# Greasy Patch, Charged Rim: Working Through a Nanobody Interface

## The site and its chemical problem

How does a small protein hold a surface that is oily in the middle and charged around the edge? A binder must bury greasy side chains there and still answer each nearby charge with a suitable partner. The target is a DUF4783 domain-containing protein from Marinilabiliaceae, and the binder is a nanobody. Structures and binding outcomes alike are computed here, and no experiment has tested them.

Target sequence: MIFLLTPWWLLSQGVRQAPLPPQVVEAVRKGDVTRLTPYLNDKIELVLPGESGIFSKEQAHFILKNFFADNKVSSFQVLHYGTRQSATFAIGEYKCINEHYRIYFLVKTGKENRPLIHQIRIEKQE

Starting nanobody: DVQLVESGGGLVQPGGSLRLSCAASGDISSFQAIGWYRQAPGKQRELVATITSRGRLFYADSVKGRFTISRDNAKNTVYLQMNSLRPEDTAVYYCNALDRRTSLDGDGYWGQGTLVTVSS

In silico complex, binder last:
Amino acid sequence: MIFLLTPWWLLSQGVRQAPLPPQVVEAVRKGDVTRLTPYLNDKIELVLPGESGIFSKEQAHFILKNFFADNKVSSFQVLHYGTRQSATFAIGEYKCINEHYRIYFLVKTGKENRPLIHQIRIEKQE
Amino acid sequence: DVQLVESGGGLVQPGGSLRLSCAASGDISSFQAIGWYRQAPGKQRELVATITSRGRLFYADSVKGRFTISRDNAKNTVYLQMNSLRPEDTAVYYCNALDRRTSLDGDGYWGQGTLVTVSS
Repeated sequence: MIFLLTPWWLLSQGVRQAPLPPQVVEAVRKGDVTRLTPYLNDKIELVLPGESGIFSKEQAHFILKNFFADNKVSSFQVLHYGTRQSATFAIGEYKCINEHYRIYFLVKTGKENRPLIHQIRIEKQE
Repeated sequence: DVQLVESGGGLVQPGGSLRLSCAASGDISSFQAIGWYRQAPGKQRELVATITSRGRLFYADSVKGRFTISRDNAKNTVYLQMNSLRPEDTAVYYCNALDRRTSLDGDGYWGQGTLVTVSS
């Protein structure tokens, strides 16, 4: 009988499913809109300080680039996630030197069964 | 239904200027975003400039400092002033308008395009 050892890091990562693609978390942690953009749905709802509505992925790219440039990230971490039907939502803490933001993501299975971000909400924390 | 008609394209030498117009059949002040896109032969369509309902302006890096988007709500027209044109700006230029009520799966409204050729 051959026992295959499961790596402990797989078990510690919650093997059922991730609330966000790890690449999204890394992109936000680095303020890298170019790495984030492939995970945006073709039309996406943004709710940011100073701008809200439904935008194309390309418009959202520039709006988020402007946010990251104006709010240089010092740390980002996911605080909470959940599922509702076929959608995942996640809540993260986005810290800058002088500002703290809470970022909400709504992720759904998009075209080609890929998880795509359908909404990003960014709220300033006072 | 809103219709968009682009105009102002043409042949221009490198370093030249053109002003594109996007005339709308309806009130453009109600759109949450209006953008200029371009598509060169064999390439994917790309956004070059956008103006939001709150009047914020965003540009692709490749055109920043050379192109200016503006809006005249009284004329229901959005403009793209293109200066210091380069051969790589050669493309069909389209305007697109997103209605506040556009579903996340909707395309909004597109014009038929206007050709810009930058060639010596």

Residues are numbered sequentially along each chain. On the target, Ile44, Ile54, Phe55, Phe62 and Ile63 supply the grease; Glu51, Lys43 and Lys65 supply charge. In the starting model, the binder's Phe58 (CDR2) packs against target Phe62 and Ile63, its Thr52 (CDR2) hydrogen-bonds to Glu51, its Leu98 and Leu104 (CDR3) cover apolar residues, and its framework Asp61 forms a salt bridge with Lys65. This nanobody is the first incumbent. Each mutant below changes the incumbent of the moment.

## CDR1 and CDR2, facing Phe55 and the helix

Problem: Mutant 1 carries A33Q in CDR1 and G106F in CDR3. Is the pair an upgrade?

Solution: No, a downgrade, and a large one by prediction. The incumbent stays. Ala33 packs on target Phe55, while Gly106 only grazes Lys43. The mutant's model settles into no trustworthy arrangement, so its new contacts can't be read. Both mutations add bulk, which may crowd the interface.

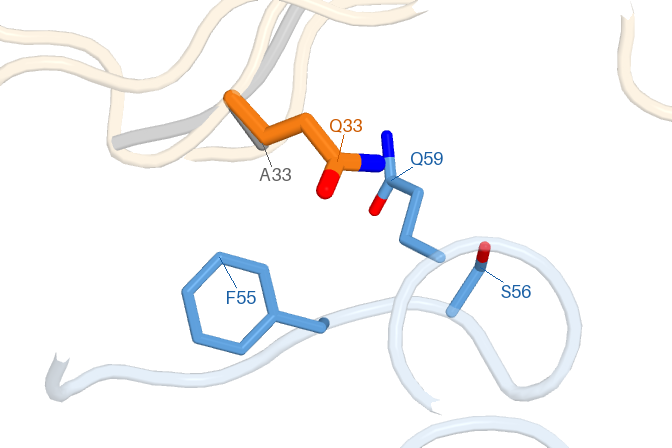
Close-up of A33Q laid onto the earlier design's pose, with the old side chain gray, the new one orange, and target Phe55, Ser56 and Gln59 blue. In every panel, a dashed line is a polar contact in that particular model; some don't hold up in repeat predictions, and the text doesn't count them.

Problem: Mutant 2 carries F58Y in CDR2 and G108E in CDR3. Do they help or hurt?

Solution: They help; predicted binding improves, and this mutant becomes the incumbent. Tyr58 keeps Phe58's packing on target Phe62, Ile63 and Asn66, and adds a hydrogen bond to Glu51. Gly108 had no steady contact; Glu108 forms a salt bridge with Lys43. Some contacts of Ala33 and Thr50 disappear. The new polar and charged pairings plausibly outweigh them, though the mutations' shares can't be separated.

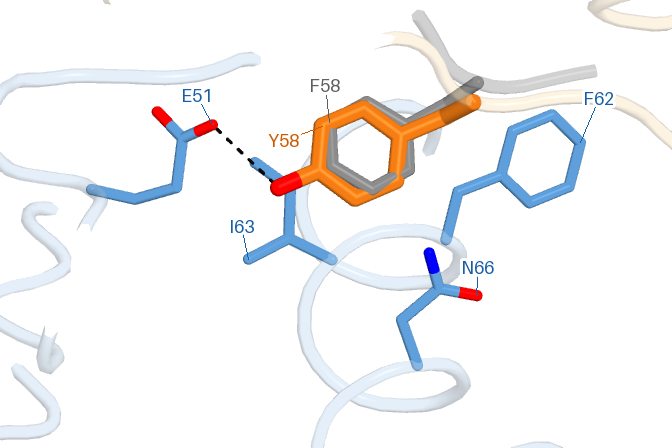
Close-up of F58Y, with target Glu51, Phe62, Ile63 and Asn66 drawn.

Problem: Mutant 3 carries Q32K in CDR1 and R54Y in CDR2. True or false: together they strengthen binding to the target.

Solution: False; binding is predicted to get much weaker, and the incumbent stays. Gln32 hydrogen-bonds to the backbone of target Ser52 and packs on Gly53 and Phe55. Arg54 lies lightly against Gly50, Glu51 and Ser52. Neither replacement can be placed reliably. One possible factor is that Tyr54 gives up a positive charge near Glu51.

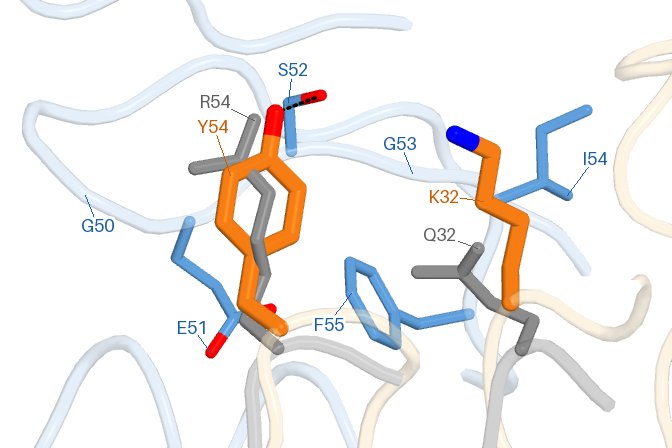
Close-up of Q32K and R54Y, with target Gly50, Glu51, Ser52, Gly53, Ile54 and Phe55 drawn.

Problem: Mutant 4 carries Y58Q and Y59V, neighbors in CDR2. Is the pair an upgrade?

Solution: No, a downgrade, again predicted to be large. The incumbent stays. Tyr58 both bonds to target Glu51 and packs on Phe62 and Ile63; Tyr59 makes only light contact with Phe62. The mutant's modelled interface is too uncertain to interpret. Gln58 is polar but has no aromatic ring to lay against the grease, a likely handicap.

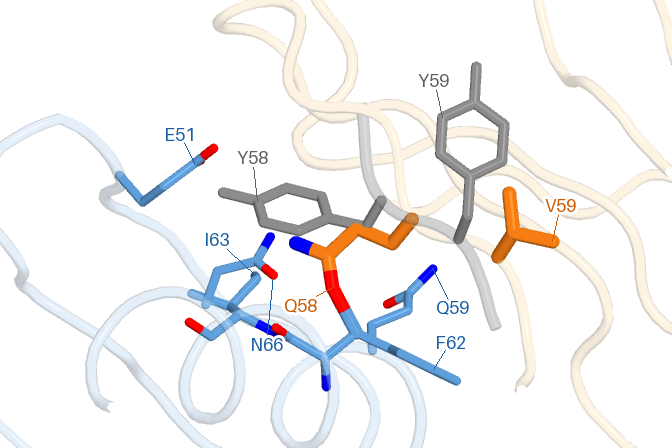
Close-up of Y58Q and Y59V, with target Glu51, Gln59, Phe62, Ile63 and Asn66 drawn.

## Thr52 and its CDR2 and CDR3 neighbors

Problem: Mutant 5 carries L57I in CDR2 and L104R in CDR3. Do they help or hurt?

Solution: Neither; predicted binding is about the same, and the incumbent stays. Residue 57 has no steady target contact before or after. Leu104 packs on target Ile54, and Arg104 loses that contact. Elsewhere, the binder's Arg56 gains a salt bridge with Glu51, which may offset the loss.

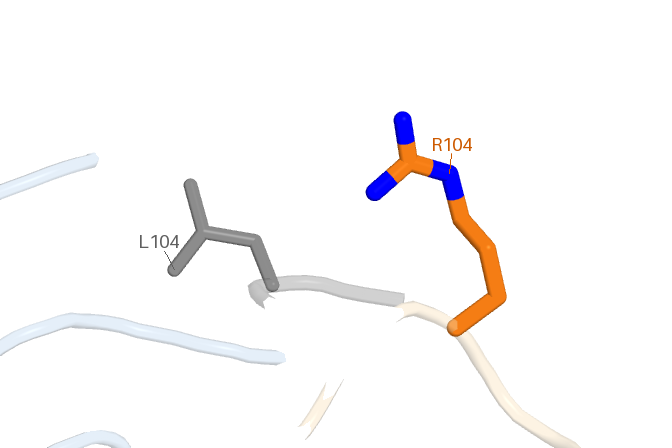
Close-up of L104R, with the old binder laid onto the new pose and no target residue close enough to be drawn.

Problem: Mutant 6 carries A33V in CDR1 and T52S in CDR2. True or false: together they strengthen binding to the target.

Solution: False; the prediction is much weaker binding, and the incumbent stays. Thr52 hydrogen-bonds to target Glu51 and packs on Phe55, whereas Ala33 now only skims Gln59. The mutant yields no dependable model. Val33 is bulkier and Ser52 smaller than the residue each replaces, so either change of size could disturb the fit.

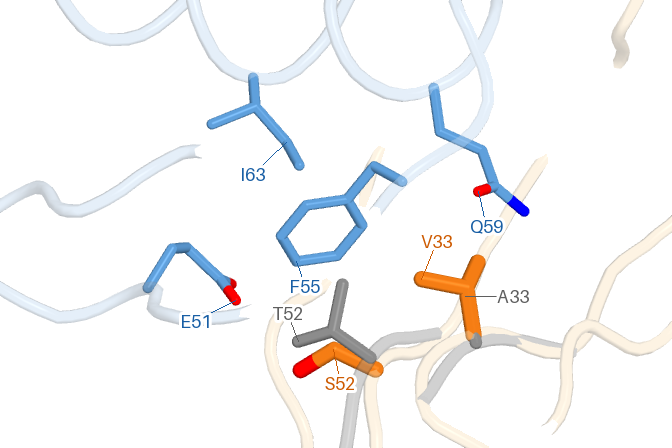
Close-up of T52S and A33V laid onto the earlier design's pose, with target Glu51, Phe55, Gln59 and Ile63 drawn.

Problem: Mutant 7 carries T52S in CDR2 and L98R in CDR3. Is the pair an upgrade?

Solution: No, a downgrade, with a large predicted loss. The incumbent stays. Besides Thr52's contacts with target Glu51 and Phe55, this mutant disturbs Leu98, which packs on Lys43 and Phe55. The new contacts can't be trusted. Arg98 would bring positive charge toward Lys43, a probable mismatch.

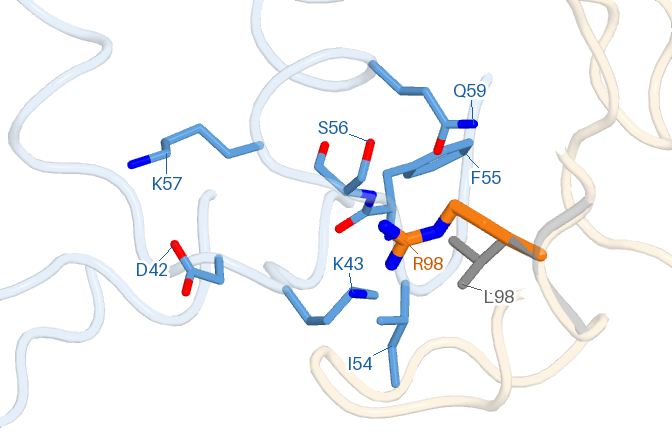
Close-up of L98R laid onto the earlier design's pose, with target Asp42, Lys43, Ile54, Phe55, Ser56, Lys57 and Gln59 drawn.

Problem: Mutant 8 carries T52S and L57I, both in CDR2. Do they help or hurt?

Solution: They hurt, and the predicted loss is large. The incumbent stays. This time the contacts are readable: Ser52 keeps the hydrogen bond to target Glu51 but loses the packing on Glu51 and Phe55. Arg56 and Tyr58 also lose packing on Glu51. Residue 57 again has no steady contact, so suspicion falls on T52S, perhaps because serine lacks threonine's methyl group.

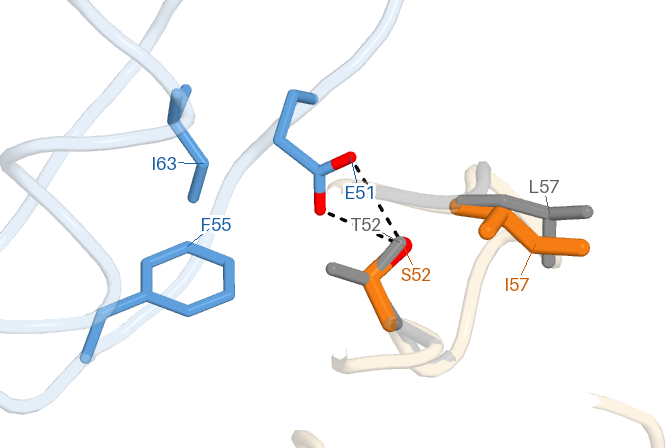
Close-up of T52S and L57I, with target Glu51, Phe55 and Ile63 drawn.

## The CDR2 arginines, Leu98 and Tyr58

Problem: Mutant 9 carries R54K in CDR2 and L98S in CDR3. True or false: together they strengthen binding to the target.

Solution: False; binding is predicted to get weaker, and the incumbent stays. Lys54 packs on target Glu51, so that side looks sound. Ser98, however, gives up Leu98's packing on Lys43 and Phe55 for a faint touch on Gln59, and the salt bridge from Glu108 to Lys43 vanishes. Small, polar serine is probably a poor cover for Phe55.

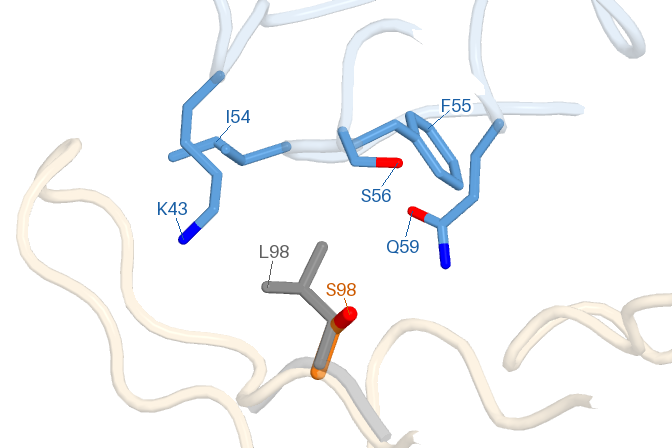
Close-up of L98S, with target Lys43, Ile54, Phe55, Ser56 and Gln59 drawn.

Problem: Mutant 10 carries R56E in CDR2 and L98F in CDR3. Is the pair an upgrade?

Solution: No, a downgrade, and the predicted drop is large. The incumbent stays. Arg56's side chain hydrogen-bonds to the backbone of target Gly50 and packs on Glu51; Leu98 packs on Lys43 and Phe55. The mutant has no reliable modelled interface. Glu56 would set negative charge near Glu51, a likely source of repulsion, but L98F may also contribute.

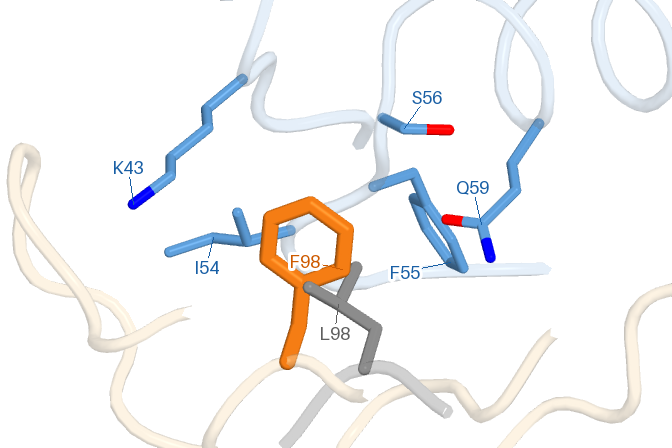
Close-up of L98F, with target Lys43, Ile54, Phe55, Ser56 and Gln59 drawn.

Problem: Mutant 11 carries T52G and Y58F, both in CDR2. Do they help or hurt?

Solution: They hurt, badly by prediction, and the incumbent stays. Both Thr52 and Tyr58 hydrogen-bond to target Glu51. Neither glycine nor phenylalanine has a side chain able to do so, which may explain the fall. The model itself is too unsure to confirm it.

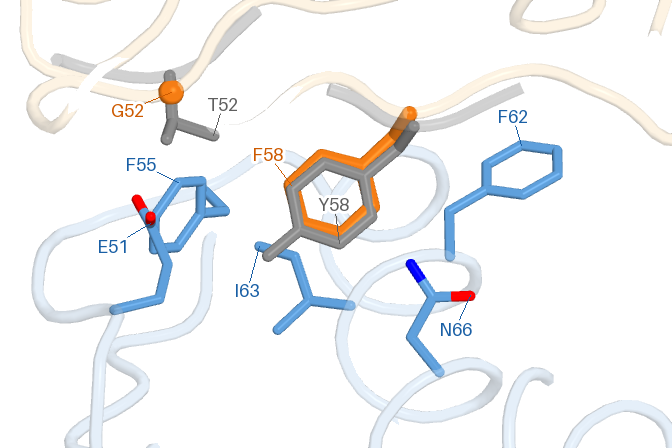
Close-up of Y58F and T52G, with target Glu51, Phe55, Phe62, Ile63 and Asn66 drawn.

## CDR3 beside Lys43 and Ile54

Problem: Mutant 12 carries Y58H in CDR2 and T102Y in CDR3. True or false: together they strengthen binding to the target.

Solution: False; predicted binding is much weaker, and the incumbent stays. Tyr102 gains plenty: packing on target Lys43, Ile54 and Phe55, plus a hydrogen bond from its own backbone to Lys43. But His58 loses Glu51, keeping Phe62 and Ile63 and bonding to Asn66 instead, and Glu108 loses its salt bridge with Lys43. The lost pairings with charged residues may cost more than the new contacts return.

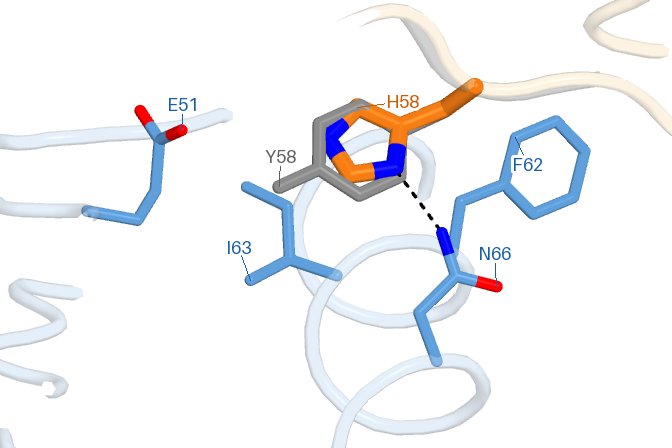
Close-up of Y58H, with target Glu51, Phe62, Ile63 and Asn66 drawn.

Problem: Mutant 13 carries R56D in CDR2 and L104F in CDR3. Is the pair an upgrade?

Solution: No, a downgrade by prediction, and the incumbent stays. Phe104 trades Leu104's contact with target Ile54 for packing on Lys43, Ile44 and Glu45. Asp56, meanwhile, sits close to Glu51, and like charges repel, a plausible reason for the loss.

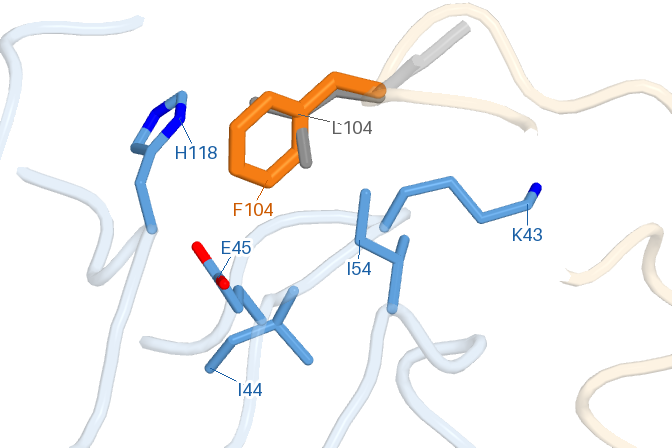
Close-up of L104F, with target Lys43, Ile44, Glu45, Ile54 and His118 drawn.

Problem: Mutant 14 carries R101S and G106T, both in CDR3. Do they help or hurt?

Solution: They help; predicted binding improves, and this mutant becomes the incumbent. Neither original residue had a steady contact. Ser101 now brushes target Ile54, Thr106 lightly meets Lys43 and Ile54, and Leu104 gains packing on His118. These gains are modest and don't fully explain the improvement, nor do they show which mutation matters more.

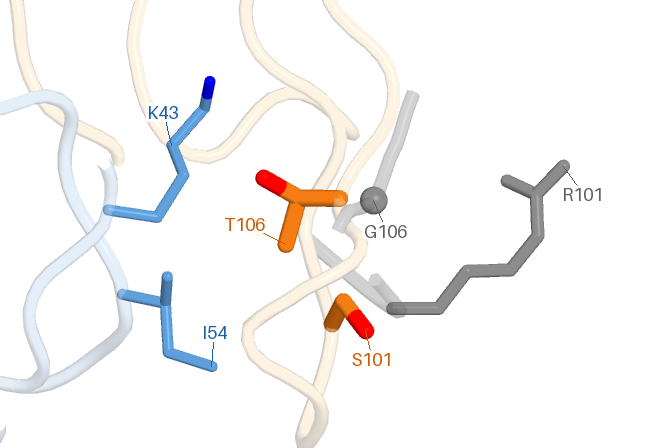
Close-up of G106T and R101S, with target Lys43 and Ile54 drawn.

Problem: Mutant 15 carries T52K in CDR2 and T102H in CDR3. True or false: together they strengthen binding to the target.

Solution: False; binding is predicted to be much weaker, and the incumbent stays. Thr52 bonds to target Glu51 and packs on Phe55; Thr102 only grazes Ile54. No convincing arrangement emerges for the mutant. Lysine's charge is opposite to that of Glu51, so its greater length may be the difficulty.

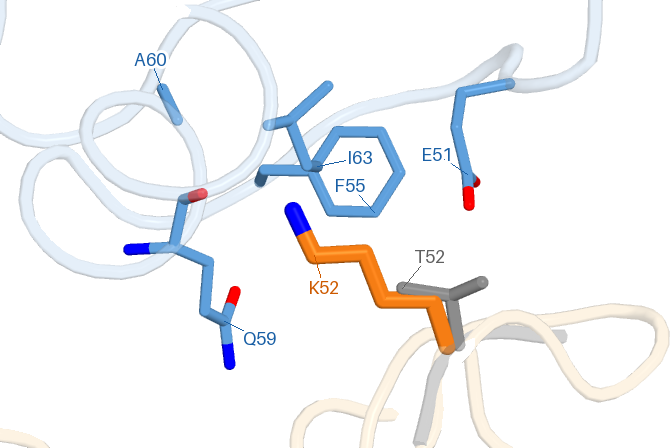
Close-up of T52K laid onto the earlier design's pose, with target Glu51, Phe55, Gln59, Ala60 and Ile63 drawn.

The overall best is therefore mutant 14, which carries F58Y, G108E, R101S and G106T. It is predicted to bind far better than the starting nanobody.

Final nanobody: DVQLVESGGGLVQPGGSLRLSCAASGDISSFQAIGWYRQAPGKQRELVATITSRGRLYYADSVKGRFTISRDNAKNTVYLQMNSLRPEDTAVYYCNALDRSTSLDTDEYWGQGTLVTVSS

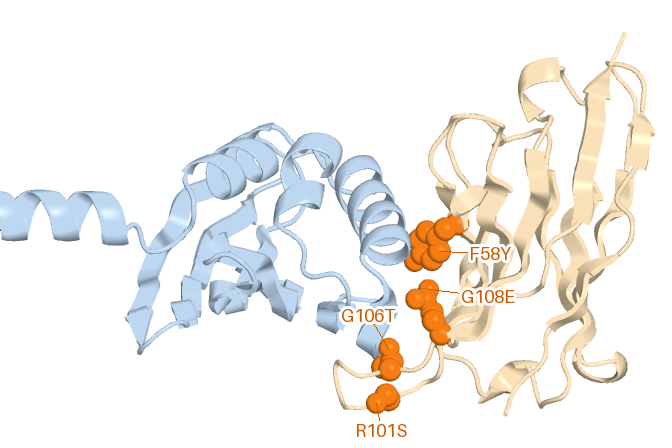
The whole final complex, with the target pale blue, the binder pale orange, and the side chains that differ from the start shown as orange spheres.

## What this target wants from a binder

The predictions favor a binder that covers the grease and answers the charges together. All the mutations came in pairs, so each lesson keeps some doubt.

At position 58, they favor tyrosine: an aromatic ring for target Phe62 and Ile63, with a hydroxyl that allows a hydrogen bond near Glu51. Mutants with Gln, Phe or His there all fall well behind. At position 52, threonine combines a hydrogen bond to Glu51 with packing on Phe55. Every mutant with Ser, Gly or Lys there does much worse, and T52S beside the contact-free L57I is the most telling.

At position 98, leucine suits Phe55 better than the Arg, Ser or Phe mutants suggest they would. Position 104 looks more forgiving: Arg comes out level in one pair, although leucine makes the broader contacts in the final model.

For charge, keep Arg56 near Glu51 and avoid acids there. Keep Glu108 opposite Lys43, and Asp61, never varied, opposite Lys65. Arg54 also appears worth keeping, as do Gln32 and small Ala33, though their evidence is less direct. In CDR3, Ser101 and Thr106 are favored as a pair, while bulky Phe106 appeared only in a poor mutant. Extra contacts alone are no guarantee, as Tyr102 shows.